Nanobody design against 6-carboxy-5,6,7,8-tetrahydropterin synthase

The surface under review is a patch of strands and loops, with a helix at its edge, that mixes histidines and tyrosines with small polar and charged side chains. It belongs to 6-carboxy-5,6,7,8-tetrahydropterin synthase from unclassified Elusimicrobiota, and the sequence may cover just one domain. All structures and binding effects described here come from computation, not from laboratory measurement.

Target sequence: MYEVIIEKSFSSAHFLRKYKGKDEPLHGHNWKVQVEFRGNALVQPEEYLVDFVEANEELAKIIAKIDYKNINEVPPFDKRNTSAENIARWICEEFGNTKIQPKPSRVTVWETDTGAARFIPDNA

Starting nanobody: DVQLQESGGGSVQAGGSLTLSCTASGLTISKFTLGWYRQAPGKERELIATIMPNGRAFYKDSVQGRFIITRDNTGDNTKSTVTLQMNRLKPEDTAVYYCNTFDPDIGLETWGQGTRVTVSS

Folding the sequences together gives this model.
Amino acid sequence: MYEVIIEKSFSSAHFLRKYKGKDEPLHGHNWKVQVEFRGNALVQPEEYLVDFVEANEELAKIIAKIDYKNINEVPPFDKRNTSAENIARWICEEFGNTKIQPKPSRVTVWETDTGAARFIPDNA
Amino acid sequence: DVQLQESGGGSVQAGGSLTLSCTASGLTISKFTLGWYRQAPGKERELIATIMPNGRAFYKDSVQGRFIITRDNTGDNTKSTVTLQMNRLKPEDTAVYYCNTFDPDIGLETWGQGTRVTVSS
Repeated sequence: MYEVIIEKSFSSAHFLRKYKGKDEPLHGHNWKVQVEFRGNALVQPEEYLVDFVEANEELAKIIAKIDYKNINEVPPFDKRNTSAENIARWICEEFGNTKIQPKPSRVTVWETDTGAARFIPDNA
Repeated sequence: DVQLQESGGGSVQAGGSLTLSCTASGLTISKFTLGWYRQAPGKERELIATIMPNGRAFYKDSVQGRFIITRDNTGDNTKSTVTLQMNRLKPEDTAVYYCNTFDPDIGLETWGQGTRVTVSS
């Protein structure tokens, strides 16, 4: 079983809707994202699980949609709350729109240096 | 404790400018997002501008391009000055303007006392 990890950071503002009955004030974090891939099969003849260059390019495109923005204004977060859990799930879903194979086995989002949430798709 | 003091409100003719200032003090205040809200008569308080510790600013569409929020963390980590430069003022900008900070780690929101801005047509 092989695992490959890629990582990016971004700076963006968000707020949690309906936090203890009311919306939080808009505030910012320096977010960190790790995307992990797992598999037994390597691409021939190069023998890699996933191409780092291609995976990083796709992650950069996904992150660019929310980097330096108010995340709550970016679909689907105009309706979905902007928890680290939902951001992790969204990044995983966005990889589903790419040609990258295998699909991510987990996505981890650090909201602060001390707190992270992880999304693990059902077939991970 | 976090303390916020606002100043710079007053009366101005439409098309004029005003500069609001907020002095924020408290332990690690330089690490918090700071913002300006306003409340027009009979309206709910609305966020109009906010600024991250790293200087990244976000604006409500109605003030984008007219208002400029800036932040100065001179001295140690316990003081910040936040400035809202308001240009090309319109009568609909008439409101009480509030400085605000939020600590997301403990869910603590702190407000200033408000400063009144009146824009005459």

Residues are numbered sequentially along each chain, without an antibody numbering scheme. Every replacement is in the binder, and each design is compared with the current lead, initially the starting nanobody.

The first design makes F102T/E109L in CDR3. Neither old residue has assignable contacts, because the starting nanobody cannot be placed reliably on the target. According to the structural model, the pair decreases binding. The placement stays uncertain, so contacts offer no explanation.

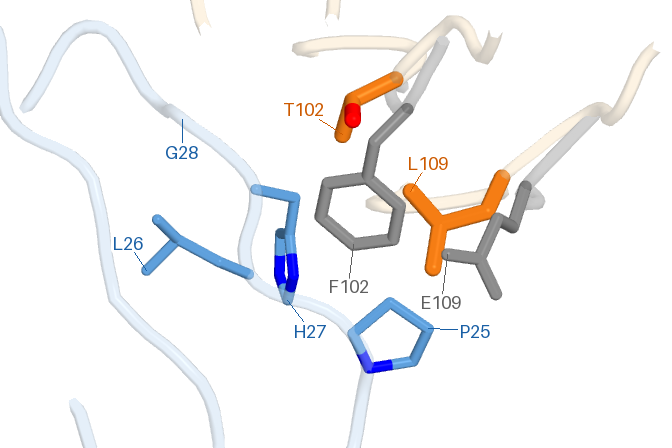
F102T/E109L in an overlay near target Pro25, Leu26, His27 and Gly28, with old side chains gray, new ones orange and target residues blue. The close-ups each come from a single predicted structure, whose polar contacts are dashed; the text goes by what most predictions agree on, which may be fewer bonds.

F58Y/E109D adds a hydroxyl in CDR2 and shortens an acid in CDR3, again at positions without known partners. The change is predicted to lower affinity. No dependable pose emerges, and the two effects cannot be separated.

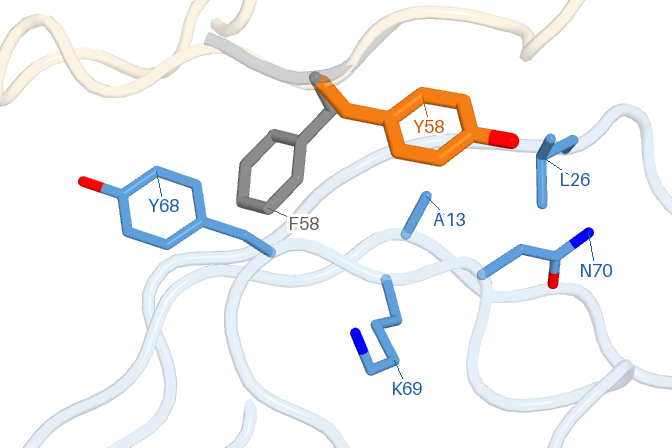
F58Y in an overlay near target Ala13, Leu26, Tyr68, Lys69 and Asn70.

P104Y replaces a CDR3 proline, also without defined contacts, with tyrosine. The computed effect on binding is favorable, and this becomes the current lead. The nanobody now has a credible pose, with Tyr104 against target His27, His29 and Thr112. The ring may supply useful packing, or removing proline may let the loop settle.

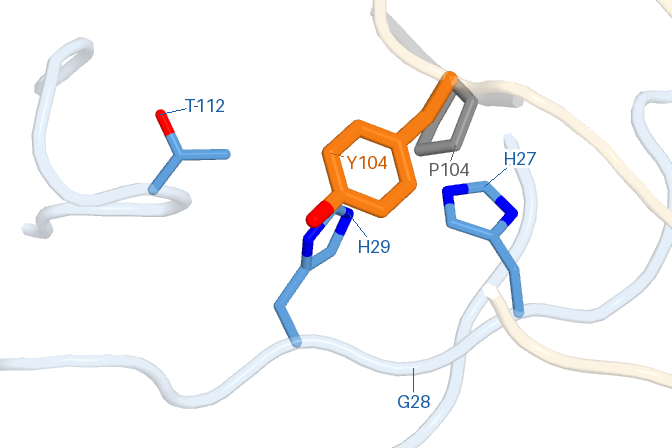
P104Y with target His27, Gly28, His29 and Thr112.

F58W enlarges a CDR2 ring that rests on target Ala13, Tyr68, Lys69 and Asn70. In the model, it decreases binding. The pose becomes unreliable, perhaps because the indole is too bulky for a site that accommodates phenylalanine.

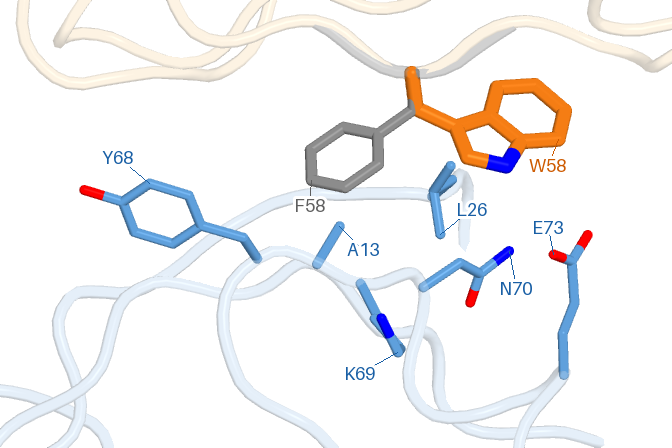
F58W in an overlay near target Ala13, Leu26, Tyr68, Lys69, Asn70 and Glu73.

N100S/G107Y alters two CDR3 residues: Asn100 grazes target Pro25, and Gly107 has no consistent partner. The change increases predicted affinity, and both replacements are carried forward. Tyr107 packs against target Tyr19 and Glu24, while Ser100 makes no lasting contact. Binder Thr50 loses target Leu26, and binder Phe102 loses Glu24. The added reach to Tyr19 is a plausible source of the gain, but neither replacement is tested alone.

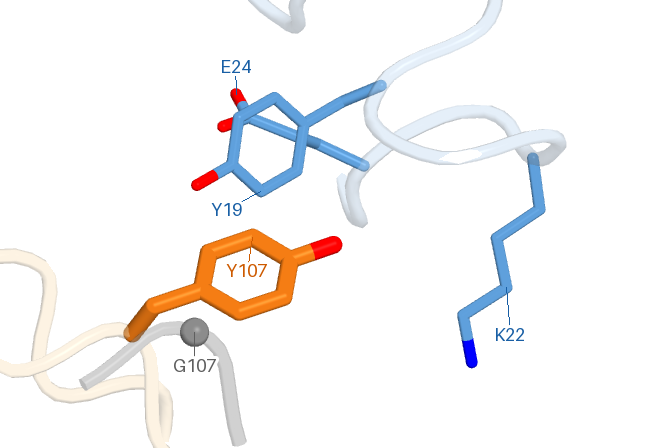
G107Y with target Tyr19, Lys22 and Glu24.

N54G/R56M lies in CDR2. Asn54 brushes target Ser11 and Tyr68, while Arg56 lies against Tyr68 and hydrogen-bonds to its backbone. The predicted effect is strongly unfavorable. The model can no longer place the binder with confidence. Losing the arginine's hydrogen bond or loosening the loop with glycine could each contribute.

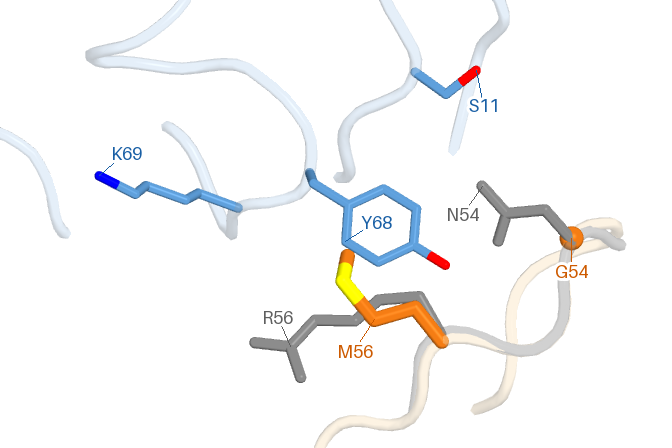
N54G/R56M in an overlay near target Ser11, Tyr68 and Lys69.

M52L changes a CDR2 methionine that sits against target Ser11, Ser12 and Gly28. According to the model, binding falls sharply. No reliable pose remains. Leucine is also hydrophobic, but it is shorter and branched, and probably cannot lie along these small residues as the flexible methionine does.

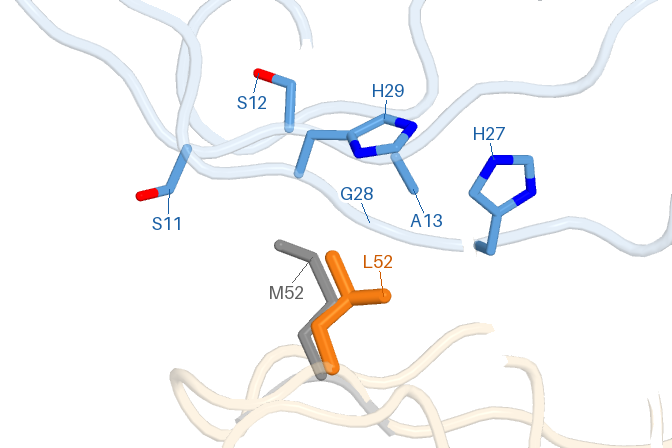
M52L in an overlay near target Ser11, Ser12, Ala13, His27, Gly28 and His29.

R56M on its own replaces the arginine that packs against target Tyr68 and bonds to its backbone. Predicted affinity drops steeply. The pose is again lost, so this replacement is damaging even without N54G. Methionine keeps a long, flexible chain but has no charge or hydrogen-bond donor, which suggests that the guanidinium group matters.

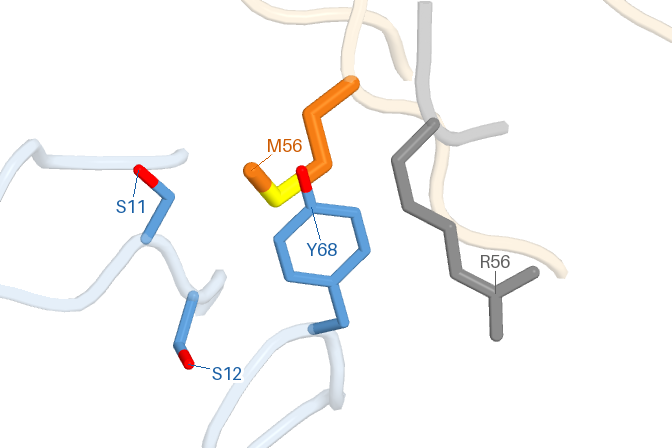
R56M with target Ser11, Ser12 and Tyr68.

T33V changes a CDR1 threonine that touches target His27 and hydrogen-bonds to the backbone of Gly28. Its computed effect on binding is highly unfavorable. The binder has no settled position. Valine has nearly the same shape, with a methyl in place of the hydroxyl, so the missing hydrogen bond is the likely cause.

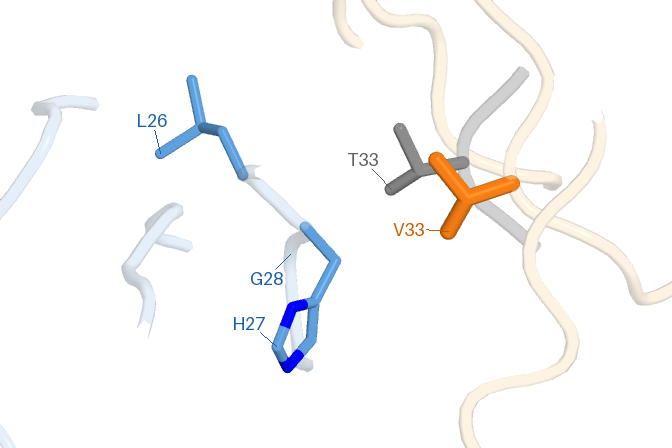
T33V with target Leu26, His27 and Gly28.

Y107V replaces the CDR3 ring lying against target Tyr19 and Glu24. The model predicts a large decrease in binding. The placement becomes uncertain. Valine may be too short to reach these partners, and it has no polar group to offer the glutamate.

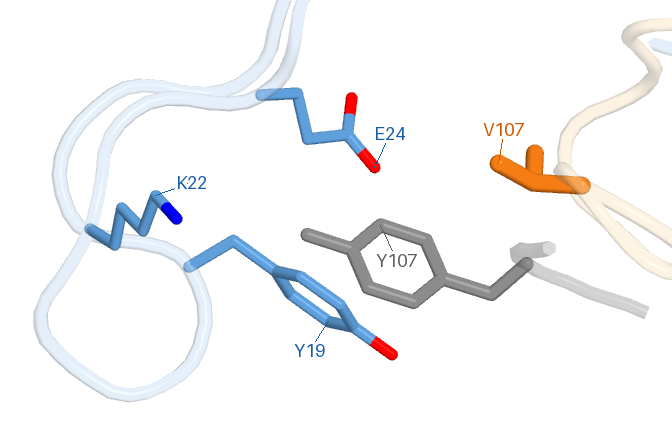
Y107V with target Tyr19, Lys22 and Glu24.

R56L/F102M changes both the arginine bonded to target Tyr68 and a CDR3 phenylalanine resting on target Pro25 and His27. The change greatly lowers predicted affinity. No trustworthy pose survives. Leucine, like methionine, cannot replace the arginine's hydrogen bond, which could account for the result and leaves the cost of F102M unknown.

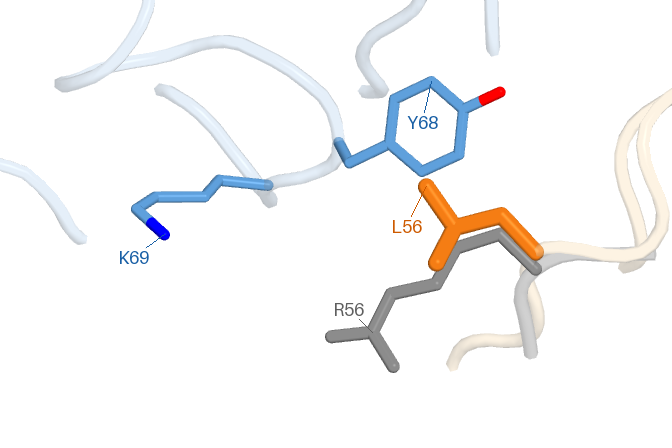
R56L with target Tyr68 and Lys69.

D105N neutralizes a CDR3 aspartate that has no persistent contact with the target. The computed effect is unfavorable. Asn105 makes a glancing contact with target Thr112, which does not explain the loss.

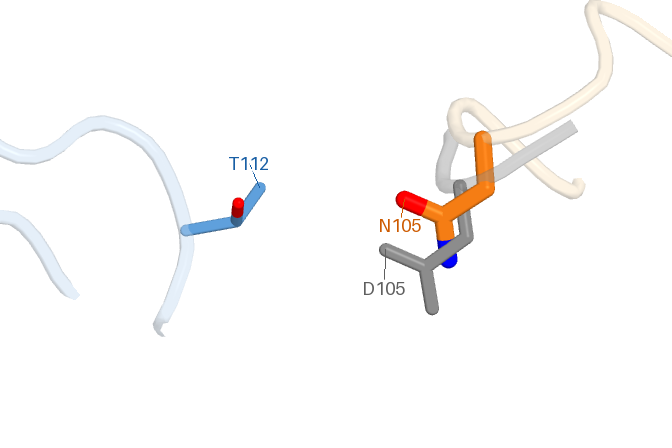
D105N with target Thr112.

D105P/Y107P puts prolines in place of that aspartate and of the tyrosine against target Tyr19 and Glu24. In the structural model, binding decreases sharply. The pose is no longer dependable. The pair removes the tyrosine's packing and constrains the CDR3 backbone, and either could be responsible.

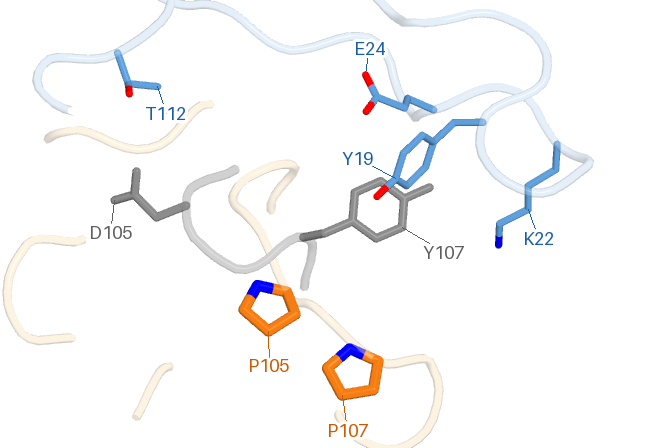
D105P/Y107P in an overlay near target Tyr19, Lys22, Glu24 and Thr112.

T33D puts an acid in place of the threonine that meets target His27 and the Gly28 backbone. Predicted affinity rises greatly, and this design becomes the current lead. Asp33 keeps both interactions, while the CDR2 contacts shift. Binder Arg56 gains a hydrogen bond to the backbone of target Ser11, and the backbone of binder Ala57 gains one to Tyr68. Binder Phe58 picks up Ser12 and gives up Asn70, and Met52 leaves Ser12. A carboxylate may anchor the binder more firmly at Gly28 and let CDR2 seat better. Together with T33V, this points to a need for a hydrogen-bonding oxygen here.

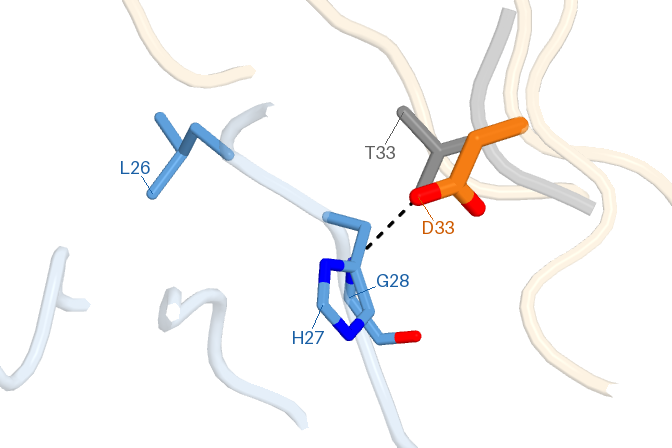
T33D with target Leu26, His27 and Gly28.

Y104S removes the CDR3 ring that covers target His27, His29 and Thr112. The computed effect on binding is about neutral, and the current lead keeps Tyr104. Serine touches only His27. The ring's other contacts therefore seem dispensable at this stage, and the earlier gain from P104Y may owe something to removing proline.

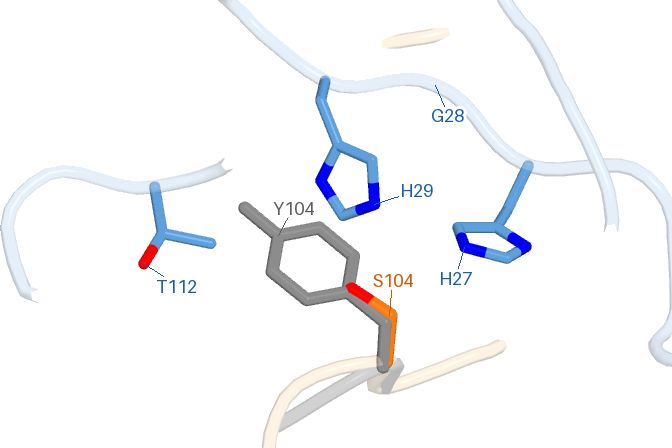
Y104S with target His27, Gly28, His29 and Thr112.

Y107N replaces a tyrosine that now contacts target Tyr19, Glu24 and Pro25. According to the model, it increases binding, and the replacement is kept. Asn107 gives up Pro25 but still packs against Tyr19, and it forms a hydrogen bond to Glu24. An amide probably suits the acidic neighbor better than packing alone does. Valine, though similar in size, cannot make that bond.

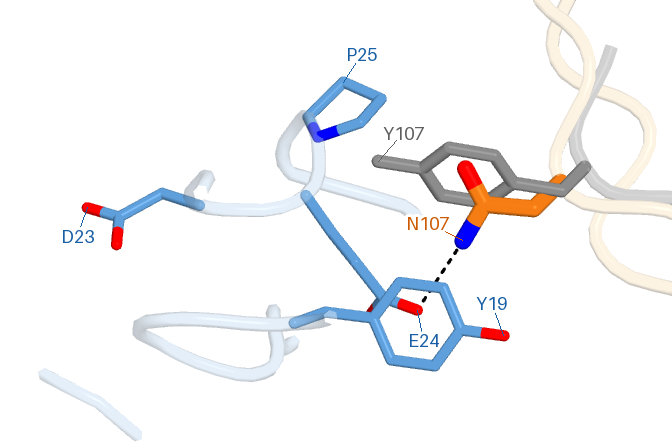
Y107N with target Tyr19, Asp23, Glu24 and Pro25.

A57P changes the CDR2 alanine whose backbone hydrogen-bonds to target Tyr68. The change causes a large drop in predicted affinity. Pro57 has no stable contact with the target. Proline lacks a backbone NH and restricts the chain's shape, and either feature could break that bond.

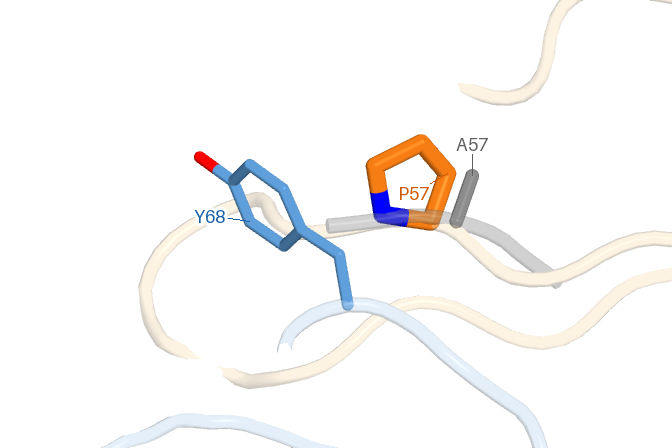
A57P with target Tyr68.

Y104G strips away the side chain lying against target His27, His29 and Thr112. Its computed effect is unfavorable. Gly104 holds no regular contact. Since serine is tolerated, the loss may reflect the missing contact with His27 or a CDR3 loop made too flexible.

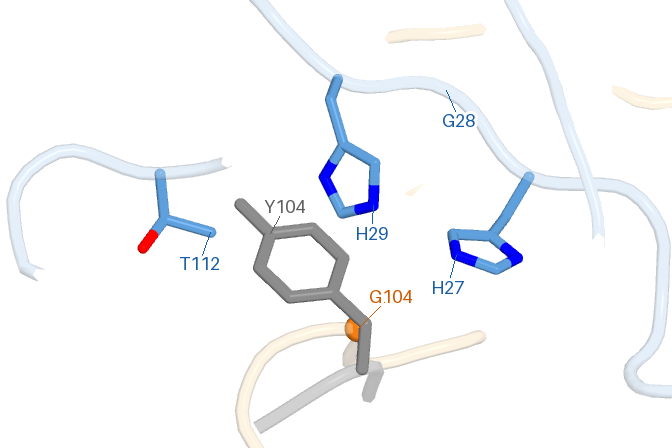
Y104G with target His27, Gly28, His29 and Thr112.

The best design overall carries T33D/N100S/P104Y/G107N. Its predicted binding is far better than that of the starting nanobody, and its interface is modelled with confidence.

Final nanobody: DVQLQESGGGSVQAGGSLTLSCTASGLTISKFDLGWYRQAPGKERELIATIMPNGRAFYKDSVQGRFIITRDNTGDNTKSTVTLQMNRLKPEDTAVYYCSTFDYDINLETWGQGTRVTVSS

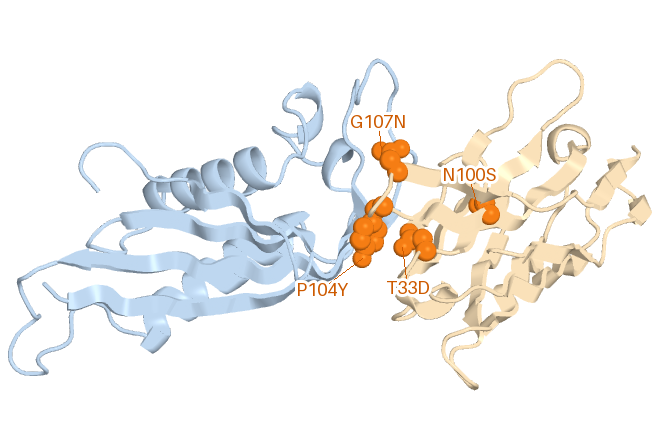
The final complex, with the target pale blue, the binder pale orange and side chains that differ from the start as orange spheres.

The predictions favor a binder that pairs hydrogen bonds to the target's backbone with closely fitted packing. Binder position 33 needs a polar group for target Gly28, with aspartate preferred over threonine. In CDR2, Arg56 bonds to the Ser11 backbone, packs against Tyr68 and forms a salt bridge with Asp67. Beside it, Asn54 bonds to Ser11, and position 57 needs a backbone able to bond to Tyr68. Flexible Met52 suits target Ser11, Gly28 and His29, and Phe58 fits against Ser12, Ala13, Tyr68 and Lys69.

In CDR3, the models favor asparagine at 107 for target Tyr19 and Glu24, tyrosine or serine at 104 against His27, and aspartate over asparagine at 105. Binder Phe102 covers target Pro25 and His27, Glu109 touches Pro25, and Leu47 and Thr50 meet Leu26, though none of these is tested alone. Binder Asp61 lies near target Glu73, a possible repulsion that is also untested.

The predictions argue against valine at 33 or 107, nonpolar substitutes for Arg56, leucine at 52, tryptophan at 58, proline at 57, and glycine or proline at 104. On this surface, matching a side chain's size or hydrophobicity appears to be insufficient when a hydrogen bond or a close fit is lost.